# Replacements in a nanobody modelled against a Bacillus cereus phage protein

The starting design was a 116-residue nanobody (VHH) positioned against helices and adjoining loops of a phage ABA sandwich domain-containing protein from Bacillus cereus. The target sequence may represent one domain of that protein. All structures and changes in binding described here were computed, and none was checked by experiment.

Target sequence: MKKEKYVWNKEYTWDELNNFEKDELVAIFVMELDSIVGTEPNIEWYYNKYLEGGFHYTTFLPDALTLVRVLTKDNDIQFAVKYNGKEFMCCFHSITKTPIYSCCKTLEEAICLAALRHCKIEI

Starting nanobody: QVQLVESGGGLVQPRGSLRLSCAASGFTGFFPFTSWYRQAPGKEREMVSTIFSSPGRTNYSDSVKGRFTISRDNAKNTVYLHMNSLKPEDTAVYYCNAVRRKSNPWGQGTQVTVSS

Co-folded model of the target and the binder:
């Protein structure tokens, strides 16, 4: 069994990051883009695609919805959203577990934050 | 295979300066987020400074603000911690760590000792 150490966690909140940083975290931890080339990430390829308009998960809803499709590919995980007139609340949860919602002012950000937390990023 | 190697520690007098280096080994590329941590004897490891991929975007713990500067040389795949105005309470083993999926290896660290 392999232990993982968190690089950063309790010292940075979601609101302390800008969209570029948030999008990078989603790309790495939810979409696993750093693993495409085996043992070496192709980070230059990522940044080139980003400059062309790709991977804008926090600001472009179609990109954020890709996260929903990826994480719910298996029937065990469901996506839920609520809106209270002020914030969106999103979660990814196993049918057998109590949903824990992530709240943001935009749907895209709420999806991203929920996706990261589902992938065990303590942010 | 992938390693972060810390270097540049040593013994220094109070108000002295040191530059620590964190070099990536076993891959090439850009670190999205790289942080320095330190651990003094009998204390928990604590965050010292972070450099983000965003240009000019850095963060410092309150205990080192104004004395330490973090920087990155992308061509050398190396992050630096410039430490000035060193105090005995800065004595610790300093570690760097980077944000990566699947493996966040700690290096061996580099000892910084500030004489009293």
């Amino acid at each position: 069994m392999k232990k993982e150490k968190y690089v950063w966690n309790k010292e940075y909140t979601w609101d302390e990051l800008n969209n570029f940083e948030k999008d990078e975290l989603v790309a790495i931890f939810v979409m696993e883009l750093d693993s495409i080339v085996g043992t070496e990430p192709n980070i230059e390829w990522y940044y080139n695609k980003y400059l062309e308009g790709g991977f804008h998960y926090t600001t472009f809803l179609p990109d954020a919805l890709t996260l929903v499709r990826v994480l719910t590919k298996d029937n065990d995980i469901q996506f839920a959203v609520k809106y209270n007139g002020k914030e969106f609340m999103c979660c990814f949860h196993s049918i057998t577990k109590t949903p824990i919602y992530s709240c943001c002012k935009t749907l895209e950000e709420a999806i991203c934050l929920a996706a990261l937390r589902h992938c065990k990023i303590e942010i | 295979q992938v390693q972060l190697v810390e270097s540049g520690g040593g013994l220094v007098q109070p108000r002295g300066s040191l530059r620590l280096s964190c070099a990536a080994s076993g891959f090439t590329g850009f670190f999205p987020f790289t942080s320095w941590y330190r651990q003094a004897p009998g204390k928990e490891r604590e965050m010292v400074s972070t450099i983000f991929s965003s240009p000019g975007r850095t963060n410092y713990s309150d205990s080192v603000k104004g004395r330490f500067t973090i920087s990155r040389d992308n061509a050398k795949n190396t992050v630096y911690l410039h430490m000035n105005s060193l105090k005995p309470e800065d004595t610790a083993v300093y570690y760097c760590n980077a944000v990566r999926r699947k493996s966040n290896p700690w290096g061996q660290g580099t000892q910084v000792t500030v004489s009293s």

Residues were numbered sequentially along each chain, without an antibody numbering scheme. The binder's CDR1 loop lay against target E21, E24, L25, I28 and I43. CDR2 packed around target Y12 and made polar contacts with target E16, N18, E21 and E24. In CDR3, V99 rested on target W8 and F29, while R101 formed salt bridges with target E32 and D34. Framework M47 touched target E11.

Each mutant was compared with the parent, meaning the best design up to that point. All replacements were in the binder.

## 1. S54A

S54 in CDR2 was hydrogen-bonded to target N18 and E21. Its replacement by alanine was predicted to be highly unfavorable for binding. The mutant could not be placed on the target with confidence. Alanine is essentially serine without its hydroxyl, so that group probably helped secure the loop against these polar side chains.

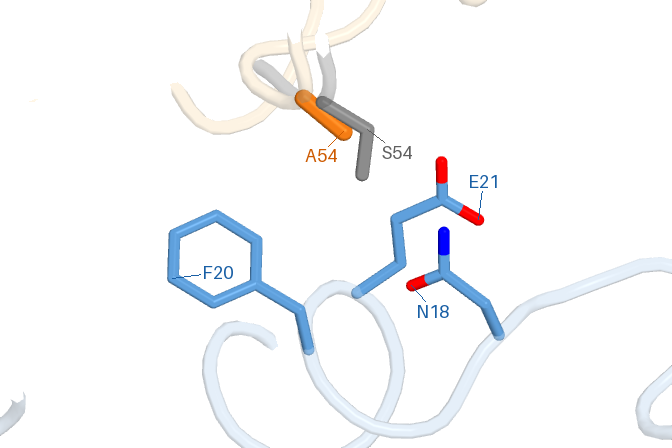
S54A overlaid on the parent's pose, with the old side chain in gray, the new one in orange and target N18, F20 and E21 in blue. These views use one predicted model apiece and draw its polar contacts as dashes; the description keeps to bonds found in a majority of the models.

## 2. T50I

T50 in CDR2 both packed against target Y12 and hydrogen-bonded to it. The T50I mutant appeared, by computation, to bind less strongly than the parent. Isoleucine kept the packing but could not make the hydrogen bond, which suggested that a larger nonpolar surface was no substitute for the threonine hydroxyl.

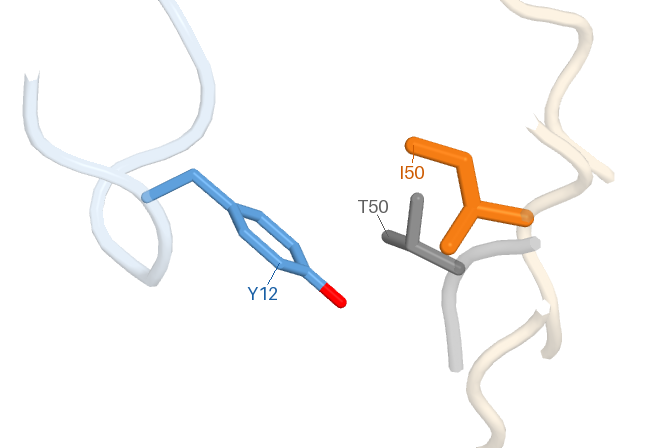
T50I beside target Y12.

## 3. F30D

F30 in CDR1 leaned on target I43. Aspartate here yielded a binder expected to grip the target far less firmly than the parent, and no reliable pose emerged. A short, charged side chain is costly to strip of water and offers little to an isoleucine, which may explain the loss.

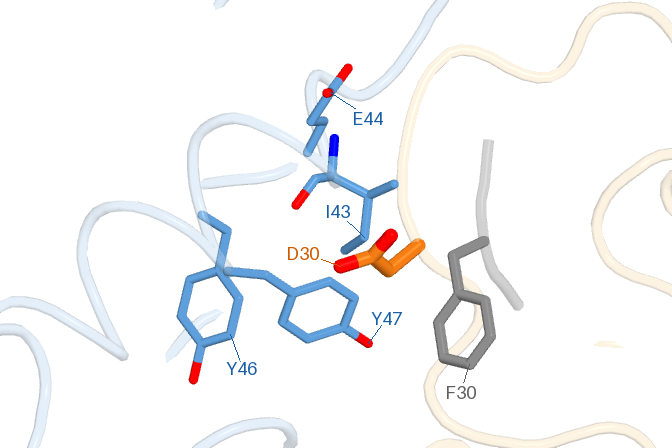
F30D superimposed on the parent's pose, near target I43, E44, Y46 and Y47.

## 4. S53G

S53 in CDR2 formed a hydrogen bond with target E24. After S53G, the predicted affinity was much lower, and the position of the binder was uncertain. Glycine removes the hydroxyl and also loosens the backbone, and either effect could have unsettled the loop.

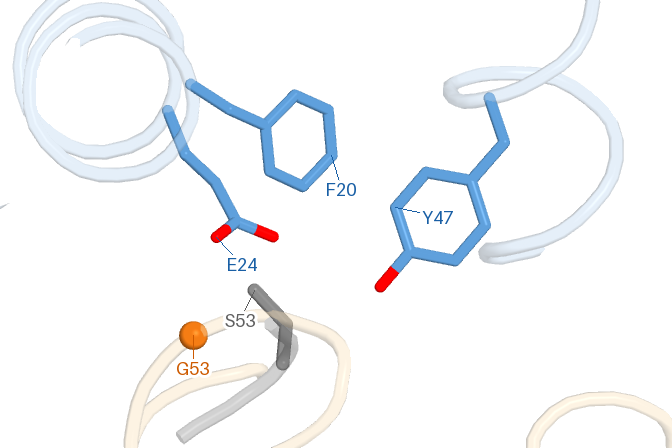
S53G with target F20, E24 and Y47.

## 5. P32V + N59S

P32 in CDR1 packed against target E24 and I28, while N59 in CDR2 touched and hydrogen-bonded to target Y12. The paired replacements were computed to be strongly unfavorable, leaving no trustworthy model of the complex. Serine may have been too short to reach the tyrosine, or the branched valine may have fitted poorly against the helix. Their effects could not be separated.

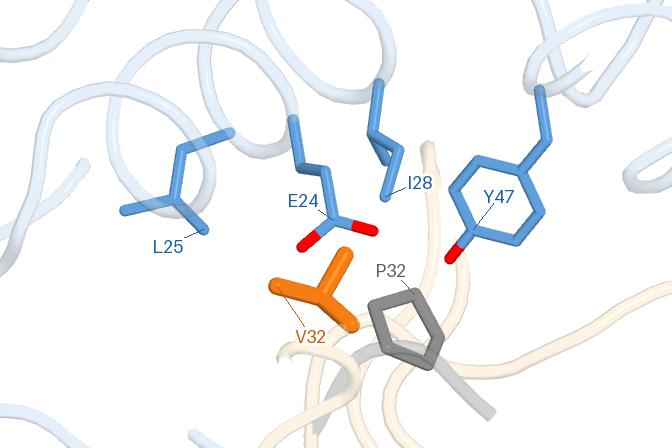
P32V laid onto the parent's pose, with target E24, L25, I28 and Y47.

## 6. S53R + A98P

This mutant changed S53, the hydrogen-bond partner of target E24, along with A98, a CDR3 residue with no persistent target contact. It was predicted to bind much less strongly than the parent, and its placement was unresolved. Although arginine can pair with glutamate, it may have been too long for a site occupied by serine. Proline could equally have distorted the base of CDR3.

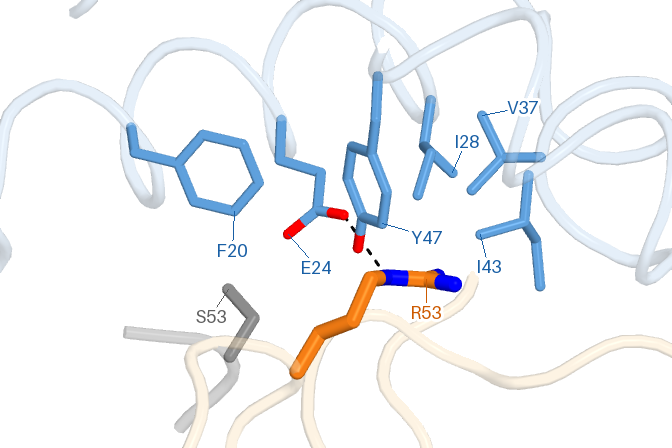
S53R among target F20, E24, I28, V37, I43 and Y47.

## 7. K102E

K102 in CDR3 only grazed target E4. Reversing its charge gave a binder modelled to hold the target more firmly, and this mutant became the parent. E102 had no consistent target contact, and binder R101 lost its salt bridge to target E32, so the contacts did not explain the gain.

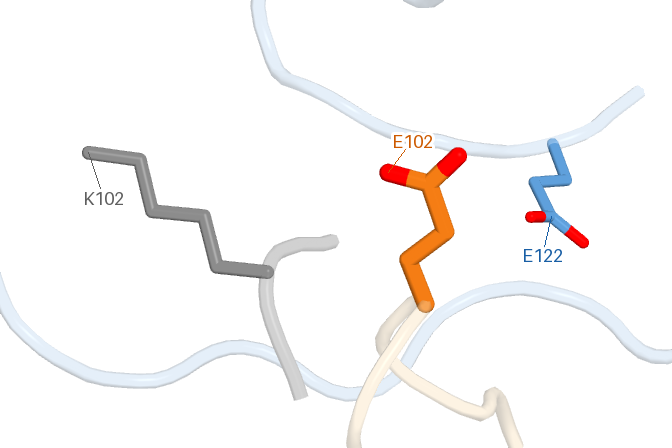
K102E near target E122, with the previous binder laid onto the new pose.

## 8. F30N + R101T

In the new parent, F30 packed against target I28, D34, I43 and Y46, whereas R101 merely brushed target E4, K5 and Y6. With both replaced, the computed affinity fell sharply and no dependable pose was found. Putting a small polar residue at position 30 echoed F30D and plausibly sacrificed hydrophobic packing, though R101T may also have contributed.

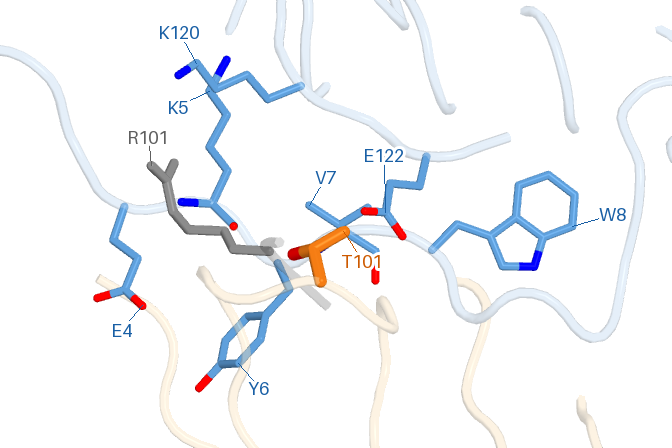
R101T overlaid on the parent's pose, beside target E4 through W8, K120 and E122.

## 9. F27W + S35L

Neither F27 nor S35, both in the binder's CDR1, was in regular contact with the target. Enlarging them together was predicted to be very unfavorable, and the mutant settled into no convincing pose. Lost contacts could not account for this. One or both larger side chains may have disturbed the nanobody's own packing.

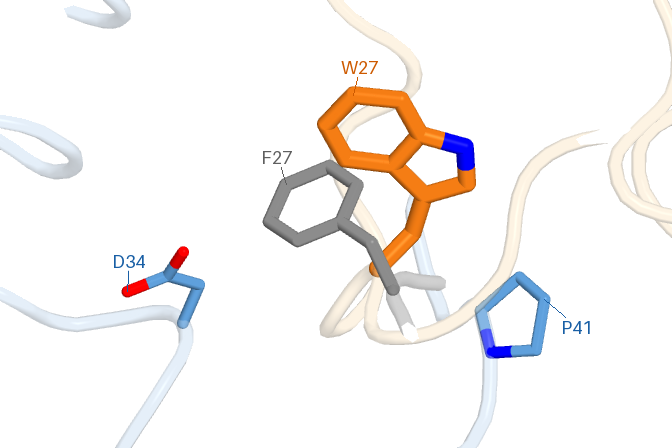
F27W superimposed on the parent's pose, near target D34 and P41.

## 10. F27K + R57N

F27 had no stable target contact, but R57 in CDR2 packed against target E21, formed a salt bridge with it and hydrogen-bonded to the backbone of target E16. The double mutant seemed, in the models, to bind far more weakly than the parent and could not be positioned reliably. Asparagine lacks the charge and reach of arginine, a plausible cause, although the lysine was not tested alone.

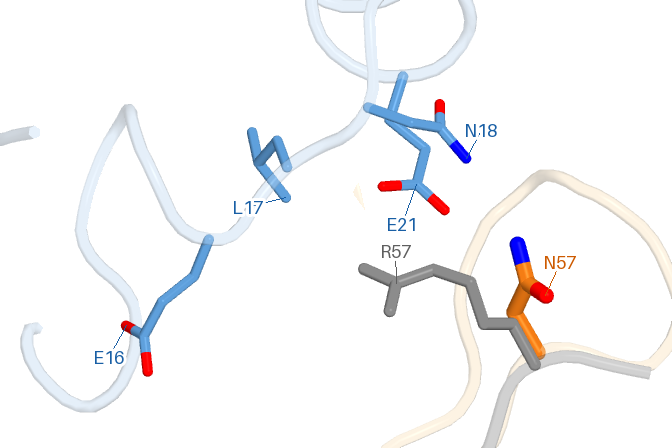
R57N laid onto the parent's pose, with target E16, L17, N18 and E21.

## 11. F52W + N97Q

F52 in CDR2 rested against target Y12 and E21, while N97 in CDR3 made no lasting contact. The replacements produced a binder with a much weaker predicted grip and no well-defined pose. Tryptophan may have overfilled the space beside the tyrosine, but an internal disturbance from the longer glutamine was also possible.

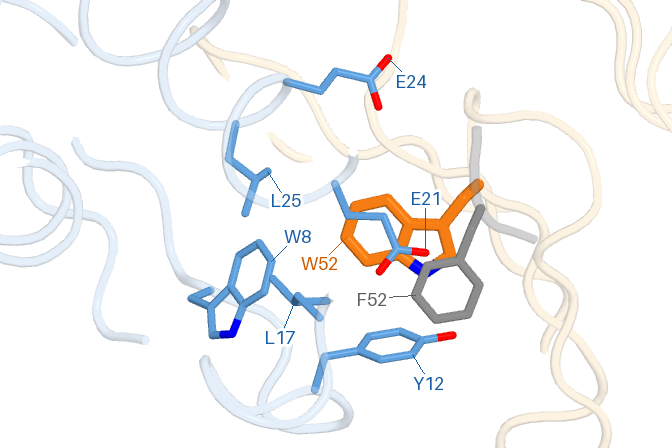
F52W surrounded by target W8, Y12, L17, E21, E24 and L25.

## 12. V99P + S103V

In CDR3, V99 packed against target Y6, W8 and F29, and S103 had no regular partner on the target. After V99P + S103V, the predicted affinity was higher, and both replacements were carried forward.

P99 lay against target W8, L25 and F29, and V103 lightly touched target E4 and K5. Binder R101 gained a hydrogen bond to the backbone of target I28. Proline may have stiffened the loop while presenting a nonpolar ring to a hydrophobic patch, but neither replacement was examined separately.

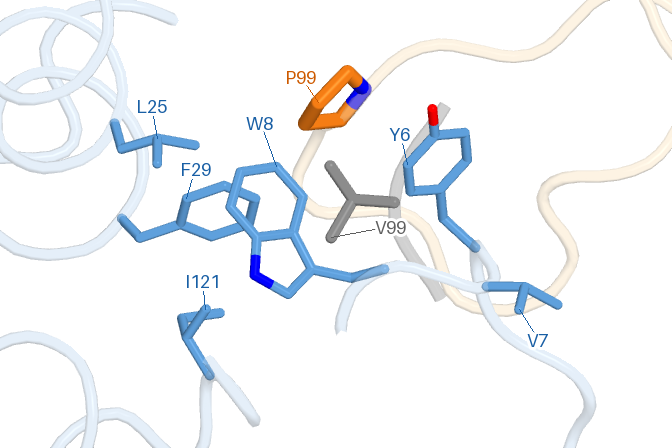
V99P with target Y6, V7, W8, L25, F29 and I121.

## 13. F31A + F33Y

In CDR1, F31 made only glancing contact with target E24, while F33 by then packed against target W8, Y12 and L17. The pair of replacements was computed to be favorable, and the mutant became the parent.

Y33 hydrogen-bonded to the backbone of target E11 and packed against target E11, Y12 and L17. A31 skimmed target E24 and I28, and binder P32 stopped packing on target E24. Tyrosine probably suited this site by retaining an aromatic ring while adding a hydroxyl for the target backbone. Removing the bulky F31 may have helped as well.

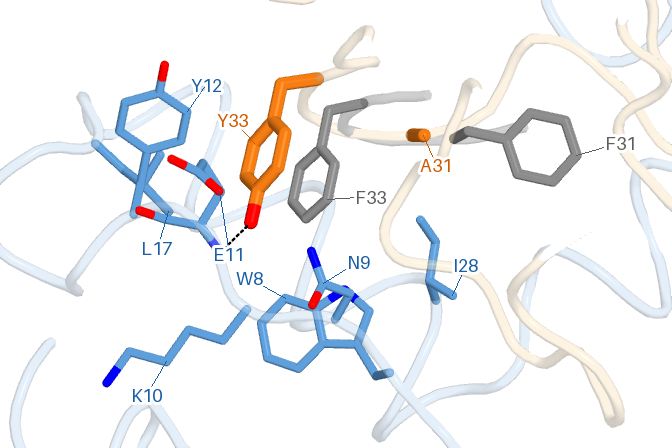
F33Y and F31A, with target W8 through Y12, L17 and I28.

## 14. T50I + S54A

These CDR2 replacements were next combined in the current parent, where T50 still hydrogen-bonded to target Y12, and S54 to target N18 and E21. The mutant was expected to bind far less strongly than the parent.

The pose shifted. I50 retained only packing on target Y12, and A54 made just faint contact with target N18, F20 and E21. Binder R57 gained packing on target E21, but binder P32 lost it, and binder Y33 lost its hold on target E11. As in the single mutants, the missing hydroxyls were the likely cause, and the intervening changes had not made up for them.

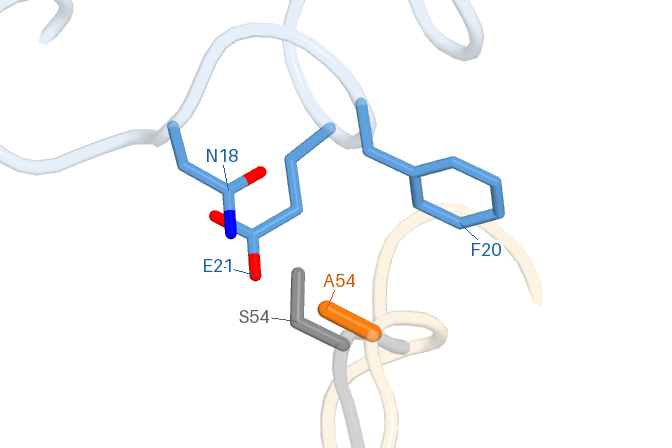
S54A beside target N18, F20 and E21.

## 15. F30R

F30 in CDR1 now packed against target E24, A27, I28, D34 and Y46. Arginine at this position yielded a binder predicted to grip the target much less firmly. R30 touched only target I43 and Y46 and formed no salt bridge despite the nearby acids. Together with the aspartate and asparagine mutants, this suggested that the site preferred a hydrophobic ring to a polar group of any charge.

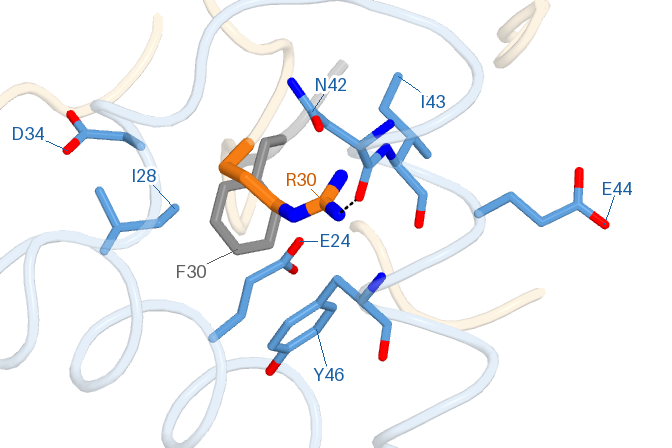
R30 replacing F30, amid target E24, I28, D34, N42, I43, E44 and Y46.

## 16. F27W + P32G

In CDR1, F27 had come to rest on target D34, and P32 on target E21 and L25. Following F27W + P32G, the modelled affinity rose, and this mutant became the parent.

The binder adopted a shifted pose. W27 packed against target I28, L33, N42, I43 and Y46 and hydrogen-bonded to the backbone of target P41, while the G32 backbone hydrogen-bonded to target E24. Binder T28 gained packing on target I28 and D34, and binder A31 on target I28. Binder F30 withdrew from target I28, D34 and Y46.

Tryptophan thus took over much of the patch that F30 had covered. Glycine, which is more flexible than proline and has a free backbone NH, may have allowed the rearrangement. F27W had fared poorly alongside S35L in an earlier parent, so its value could depend on context, and neither replacement here could be credited alone.

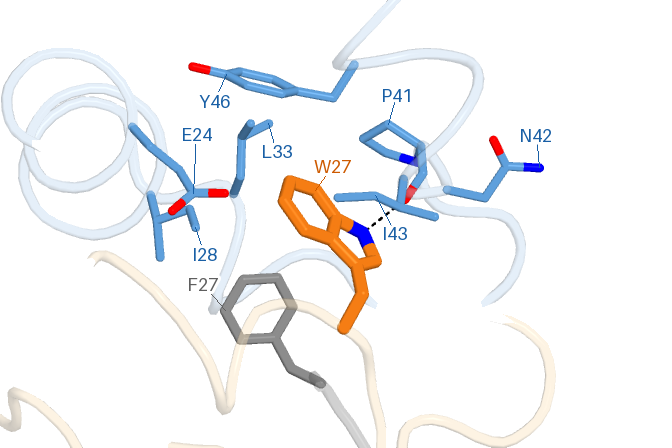
F27W with target E24, I28, L33, P41, N42, I43 and Y46, the previous binder laid onto the new pose.

## 17. V103R

V103 in CDR3 was in marginal contact with target K2. Its replacement by arginine had essentially no predicted effect on binding, and the parent was retained. R103 and binder W106 both gained packing on target Y6, while binder Y37 lost a hydrogen bond to target N9. These changes may have offset each other.

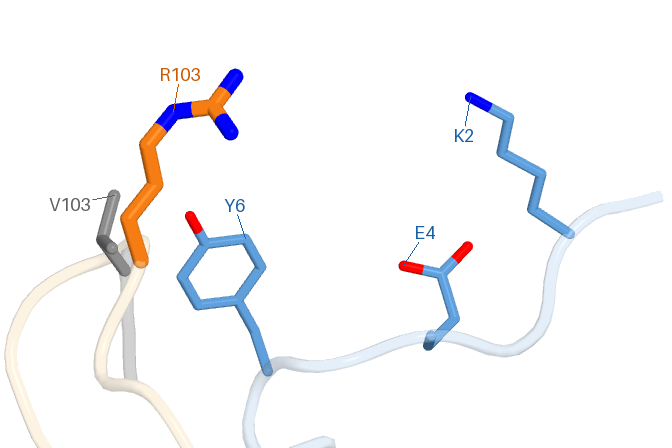
V103R near target K2, E4 and Y6.

## The resulting design

The best design was mutant 16, which carried F27W + F31A + P32G + F33Y + V99P + K102E + S103V. It was predicted to bind far more strongly than the starting nanobody, and its interface was modelled with confidence.

Final nanobody: QVQLVESGGGLVQPRGSLRLSCAASGWTGFAGYTSWYRQAPGKEREMVSTIFSSPGRTNYSDSVKGRFTISRDNAKNTVYLHMNSLKPEDTAVYYCNAPRREVNPWGQGTQVTVSS

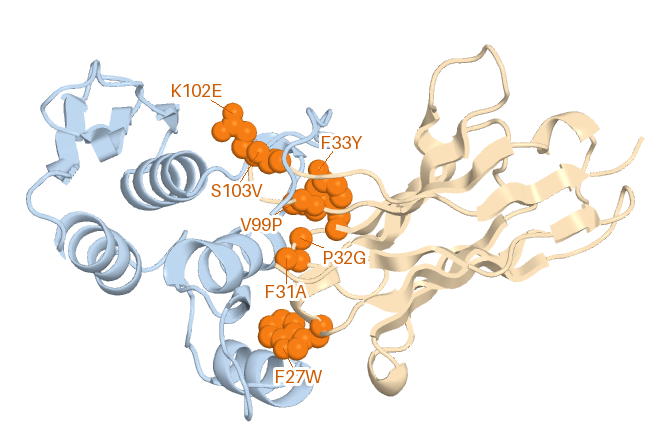
The whole final complex, with the target in pale blue, the binder in pale orange and side chains that differ from the start as orange spheres.

## What the predictions favored for this target

The predictions favored keeping the polar side chains of CDR2. Binder T50, S53 and S54 supplied hydroxyls to target Y12, E24 and the N18/E21 pair, respectively, and removing any one lowered predicted binding. Binder F52, R57 and N59 completed this surface with an aromatic ring, a salt bridge to target E21 and a hydrogen bond to target Y12, although each was altered only in a double mutant.

In CDR1, the models favored a large aromatic residue on the patch around target I28, I43 and Y46, first F30 and later W27. The best design combined this with small residues at binder positions 31 and 32, and with a tyrosine at 33 that reached the backbone of target E11 and Y12. Framework Y37 added hydrogen bonds to target N9 and E11.

In CDR3, the favored design had a compact, nonpolar P99 against target L25, and R101 paired with target D34. Binder E102 ultimately met target K120 through packing and a backbone hydrogen bond, while position 103 accepted either valine or arginine.

The predictions argued most clearly against stripping the CDR2 hydroxyls or placing charged residues at binder position 30. With less certainty, they also discouraged added bulk at binder positions 35, 52 and 53.